# Side chains at a minibinder's interface with a staphylococcal surface protein

A tryptophan, flanked by a tyrosine and a leucine, sat in a loop near the end of the target, a cell wall surface anchor family protein from Staphylococcus aureus. That loop, its neighbouring loops and several strands made up the site for an 85-residue minibinder.

Target sequence: MLDNETILRRCHSGPLLKNGHRFGFYRGYNGHSHIHIKGGKFDMNGVSYPYNNTAMCIGHAEDIQLIGVTIKNVVSGHAIDACGINGLYIKNCSFEGFVDYSGERFYSEAIQLDIQVPGAFPKFGTTDGTITKNVIIEDCYFGPSELPEMGSWESCYWLTCK

Starting binder sequence: MSEEERFVRLFIEFLVARLRGDSKGEEIFERNKDEFEELREYLKGRDYFRLRRLRVDIVRDGKGKRVLFVDFVADDLKLKETEPL

All structures and outcomes here were computed, and none was measured in an assay.

In the starting model, the binder's first strand paired with the target's backbone from N134 to F142. Its first two helices lay against the target around Y107 to D114 and the loop carrying the tryptophan, W158. Throughout, residues numbered above 100 belong to the target, and the rest to the binder. Each variant was made from the current lead, the best design up to that point, and compared with it.

## The paired strand and the helices beside it

L51I/V56A changed two residues in the binder's first strand. With both present, the hold on the target was predicted to loosen greatly. L51 had rested against target I137 and F142 and made backbone hydrogen bonds with D139 and C140. V56 had paired with the backbone of N134 and V135 while leaning on V135. The variant could not be placed reliably on the target. Isoleucine branches closer to the backbone than leucine, and alanine covers less surface than valine, so either edit may have spoiled the packing that supported the strand pairing.

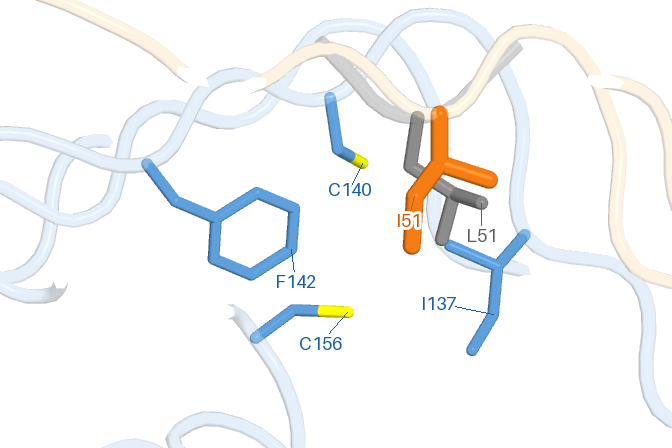
L51I is shown with target I137, C140, F142 and C156, with the old side chain in gray, the new one in orange and target residues in blue. In every panel, a dashed line is a polar contact in that particular model; the discussion ignores those that don't recur across predictions.

F29D/D47M altered the second helix and the loop before the first strand. Versus the current lead, this variant was probably a far weaker binder. F29 had nestled against target Y107 and L159, whereas D47 had only grazed G143 and P144. No dependable binding arrangement emerged afterwards. Putting a charge where an aromatic ring had met nonpolar surface seemed the likelier cause, although the two edits were not separated.

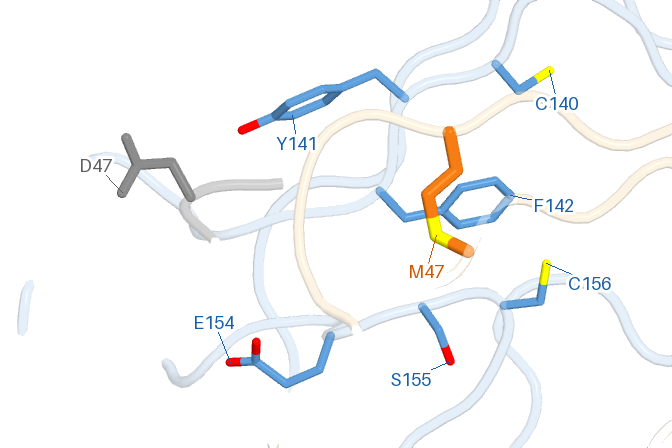
D47M is shown with the variant laid onto the earlier design's pose, near target C140, Y141, F142, E154, S155 and C156.

R53L, in the first strand, came out far worse than the current lead in the prediction. The arginine had lain against target E138, and with leucine there the binder's position became uncertain. A long, positively charged side chain suits a neighbouring glutamate, and leucine presumably could not offer the same complement.

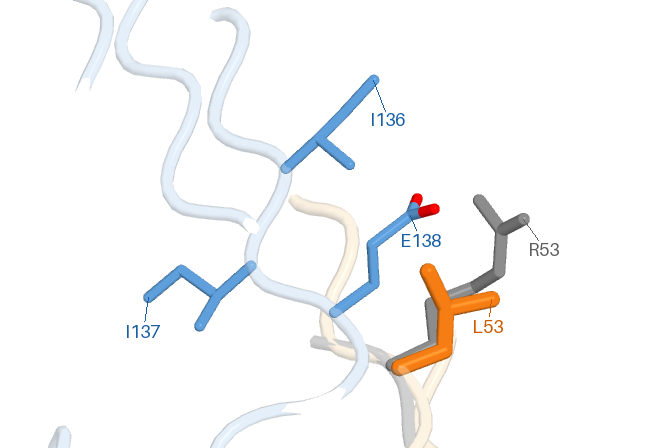
R53L is shown beside target I136, I137 and E138.

The expected effect of L19Q, in the first helix, was strongly detrimental to affinity. L19 had covered target L113 and D114, and the glutamine variant found no convincing fit. Glutamine is close to leucine in size, but its amide needs hydrogen-bond partners, which the side chain of L113 could not supply. That mismatch may explain the loss.

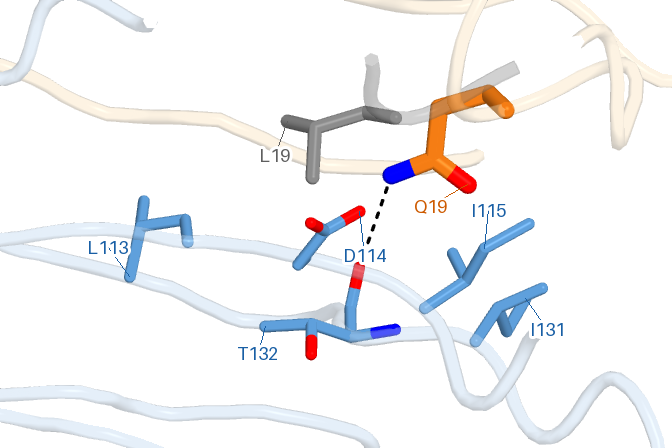
L19Q is shown with target L113, D114, I115, I131 and T132.

With E30A in the second helix, the binder's modelled grip stayed about the same. Neither the glutamate nor the alanine kept up a contact with the target, which suggested that this side chain contributed little. The edit was not carried forward, and the starting design remained the current lead.

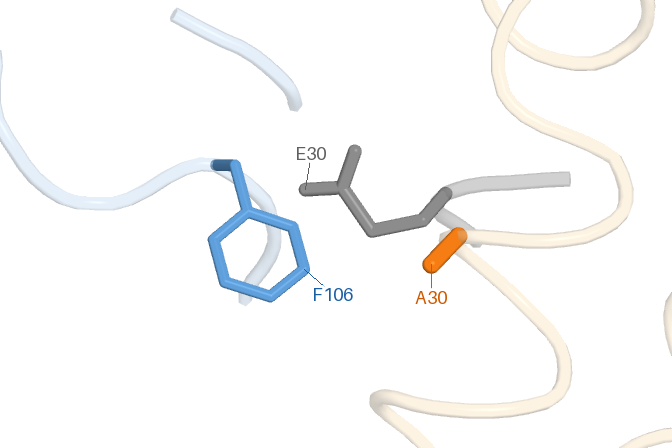
E30A is shown with target F106.

## The end of the strand and the helical face

Versus the current lead, I58V, at the end of the first strand, was predicted to be the stronger binder. I58 had pressed against target K133, while the valine only brushed I131 and K133. These light contacts did not explain the gain, though losing one carbon may have let the strand end settle more comfortably. This variant became the current lead, and later variants were built on it.

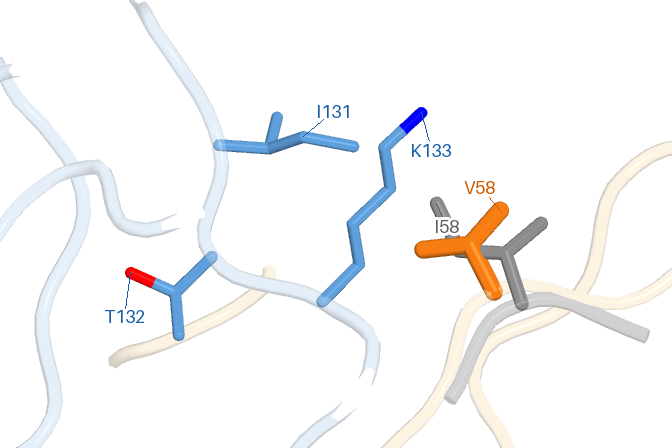
I58V is shown beside target I131, T132 and K133.

F7V, in the first helix, was computed to be worse than the current lead. The phenylalanine had reached target S155 and Y157, but valine made no lasting contact. Elsewhere, binder F11 traded C156 for W158, R18 lost its hydrogen bond to Q112, and F36 left L159. A new salt bridge between R53 and target E138 evidently did not compensate. The large ring probably helped seat the helix against the target loop.

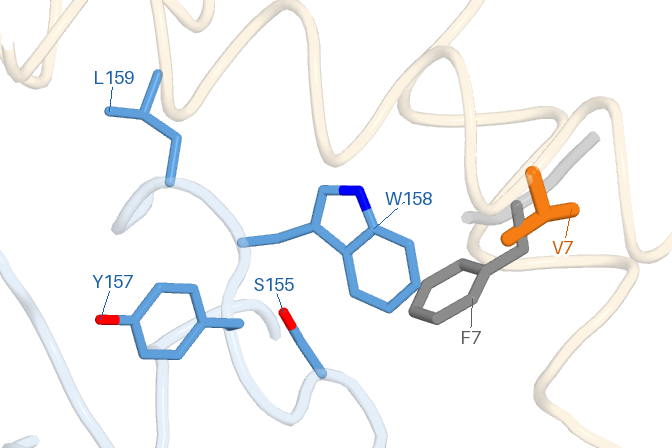
F7V is shown with target S155, Y157, W158 and L159.

K33R/R53I combined edits in the second helix and first strand, and its predicted effect on affinity was severely detrimental. K33 had made no consistent contact, while R53 had rested on target E138. The variant had no trustworthy placement. Given the earlier leucine result, losing R53 was the more plausible cause, but this pair alone could not establish that.

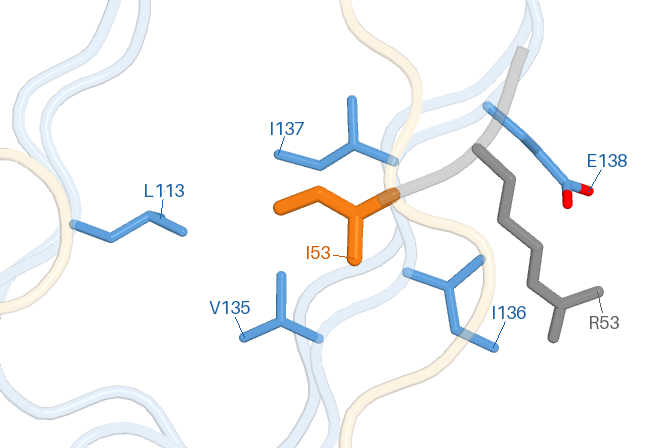
R53I is shown with the variant laid onto the earlier design's pose, near target L113, V135, I136, I137 and E138.

With F14L/R52Q, in the first helix and first strand, the hold on the target was expected to loosen. F14 had lain against target Y107 and E109, and leucine kept neither contact. Q52 preserved the backbone hydrogen bond to D139, a bond that needs no particular side chain. The binder also shifted, parting F7 from target S155, F11 from C156 and R18 from Q112. The missing ring offered a likely explanation, although removing a positive charge near D139 could have contributed.

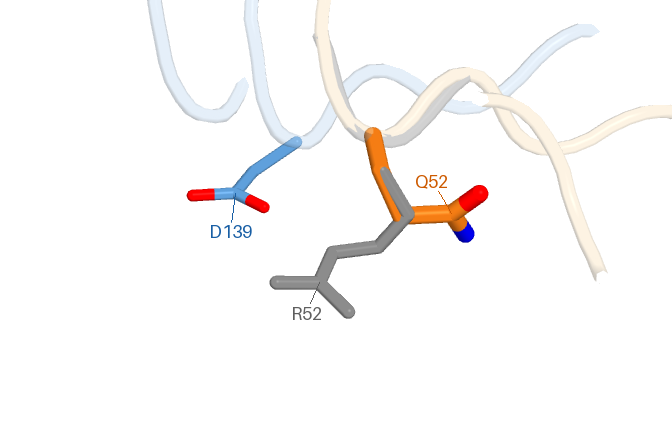
R52Q is shown beside target D139.

L19V, in the first helix, was modelled as a much weaker binder than the current lead. Valine still met target L113 but no longer reached D114. Next door, binder R18 lost its packing against D114 and its hydrogen bond to Q112. F7 also left S155, while R53 gained a salt bridge with E138. Together with L19Q, this suggested that the position needed leucine's reach and shape as well as its nonpolar character. Valine is also less suited to helices.

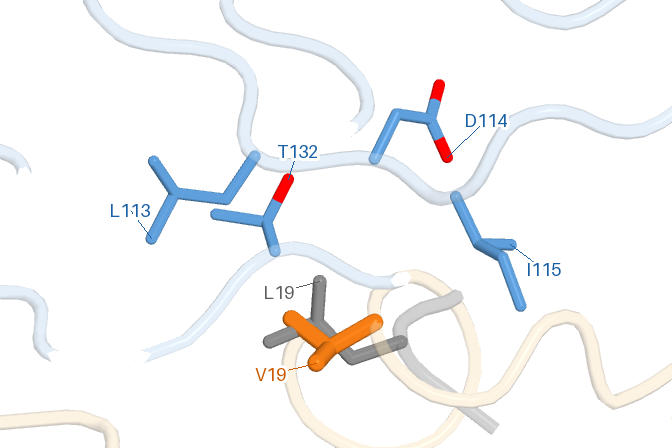
L19V is shown with target L113, D114, I115 and T132.

## The tryptophan loop and the adjoining strand

F11A/D47P, in the first helix and the loop before the first strand, was predicted to improve on the current lead. F11 had sat against target C156 and Y157, whereas A11 met W158. D47 had only skimmed the target, but the backbone of P47 formed a hydrogen bond with S152. Binder R40 also gained packing against K162.

A small alanine may have made room for the bulky tryptophan, and proline may have stiffened the binder's loop in a useful shape. Neither edit was tried alone, so neither could take the credit. Both joined I58V in the current lead.

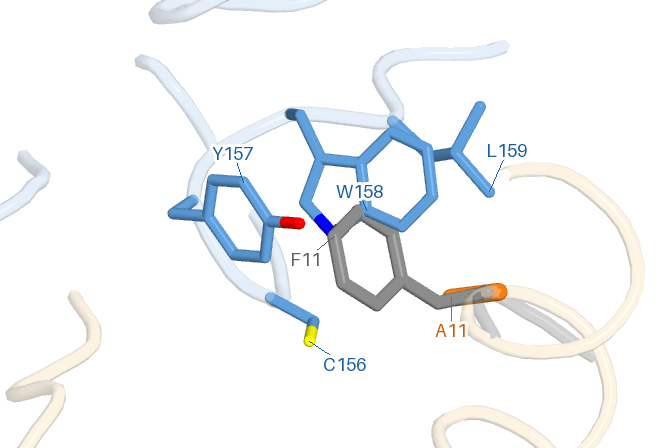
F11A is shown with target C156, Y157, W158 and L159.

The computed effect of R53I, now on its own, was strongly detrimental to affinity. The arginine had again been lying against target E138, and without it no reliable complex was modelled. K33R was therefore not needed for such a loss. Isoleucine generally suits strands, so its failure alongside leucine's pointed to a need for arginine's charge or length.

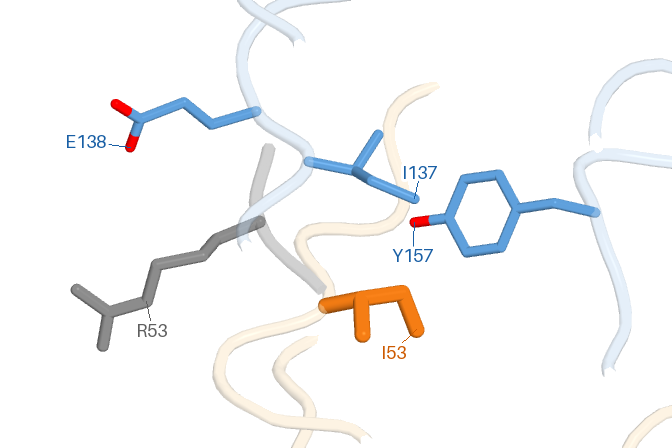
R53I is shown with target I137, E138 and Y157.

With D57N in the first strand, the binder's grip was predicted to slacken sharply. D57 had touched target N134 and hydrogen-bonded to its backbone. Asparagine kept both interactions and added another hydrogen bond to N134, while R40 lost its packing on K162. The local contacts did not account for so large a drop. The negative charge may have mattered, and an extra hydrogen bond was no guarantee of improvement.

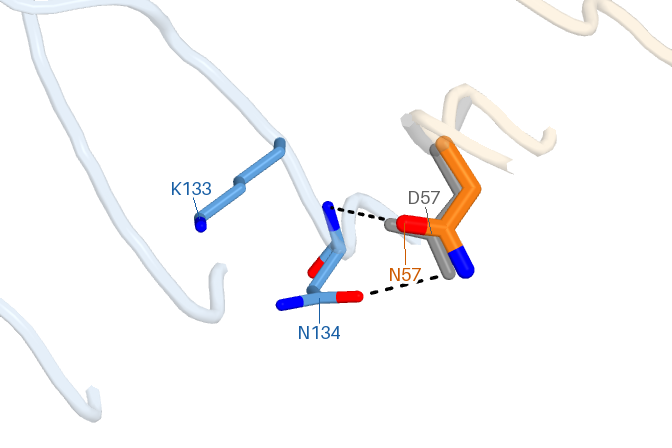
D57N is shown beside target K133 and N134.

## The strand's two ends and an outlying loop

Versus the current lead, F49I, at the start of the first strand, was expected to be the weaker binder. F49 had fitted against target F142, S155 and C156. Isoleucine kept the backbone hydrogen bond with F142 and the contacts with S155 and C156, but exchanged packing on F142 for Y157. Contact between the two phenylalanines was apparently worth more than its replacement.

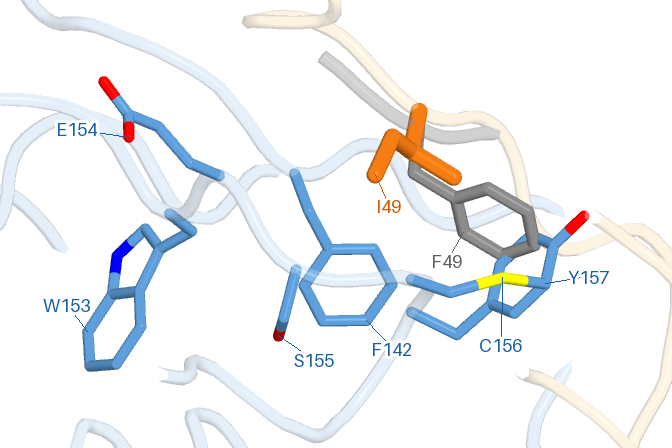
F49I is shown with target F142, W153, E154, S155, C156 and Y157.

V58W, at the other end of that strand, fared far worse than the current lead in the prediction. By this stage V58 was resting on both I131 and K133 of the target, and tryptophan retained only I131. Binder V56 lost its backbone hydrogen bond with N134, F14 left Y107, and R40 no longer lay against K162. The bulky ring probably pried the strand end away, consistent with valine's earlier advantage over the larger isoleucine.

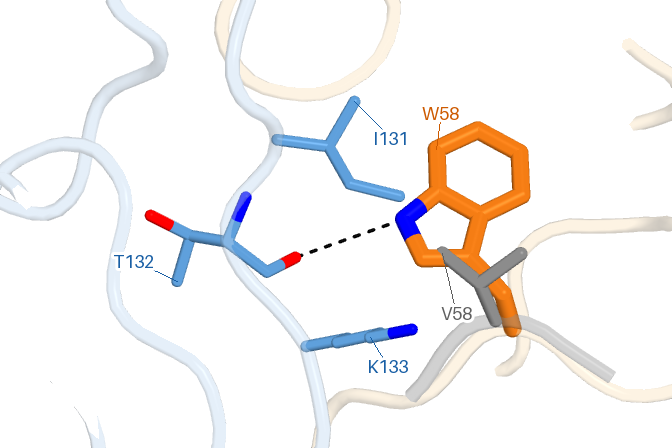
V58W is shown beside target I131, T132 and K133.

The predicted effect of D75L, in a later loop of the binder, was highly detrimental to affinity. Neither side chain engaged the target consistently. Elsewhere, the backbone of G25 gained a hydrogen bond to target Y107, and R40 lost its packing on K162. These changes left the size of the loss unexplained, though the aspartate may have supported the binder's own fold.

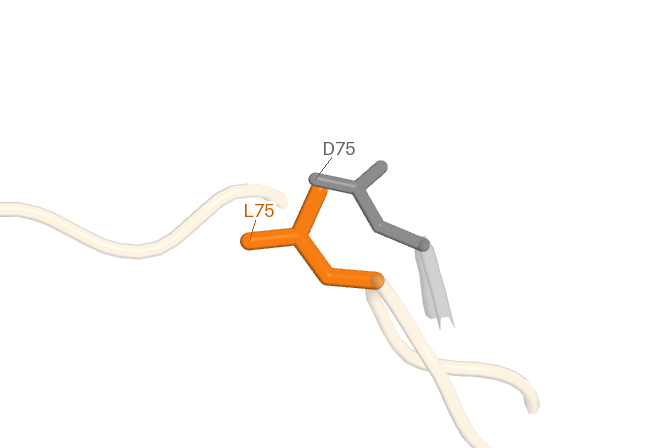
D75L is shown with no target residue close enough to be drawn.

## The whole interface

The best design carried F11A/D47P/I58V. It was predicted to bind far better than the starting design, with moderate confidence in the modelled interface.

Final binder sequence: MSEEERFVRLAIEFLVARLRGDSKGEEIFERNKDEFEELREYLKGRPYFRLRRLRVDVVRDGKGKRVLFVDFVADDLKLKETEPL

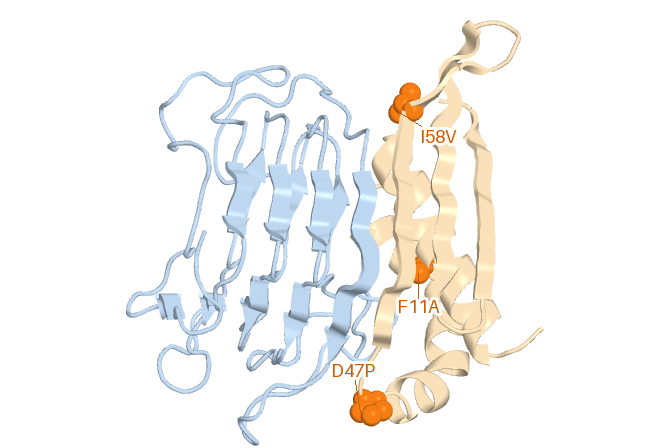
The whole final complex is shown with the target in pale blue, the binder in pale orange and the side chains changed by F11A/D47P/I58V as orange spheres.

The predictions favored a binder strand paired with the target from N134 to F142, with a side chain suited to each stretch. That meant an aromatic F49 against F142, arginine at 53 beside E138, aspartate at 57 beside N134, and a compact valine at 58 against I131 and K133. Nonpolar L51, L54 and V56 covered target I137 and V135, although their separate contributions were not isolated.

On the helices, the predictions favored a large ring at 7 against the target's tryptophan loop and leucine at 19 over L113 and D114. The best design also kept F14 and F29 against Y107, each tested only within a pair of edits, and the unedited R18 in salt bridges with E109 and D114. Alanine at 11, facing W158, and proline at 47 were favored together.

The changes to avoid, by these predictions, were branched nonpolar residues at 53, bulk at 58, a shorter or polar side chain at 19, and loss of the rings at 7 and 49. The aspartates at 57 and 75 were also best left in place, even though their contacts did not reveal why.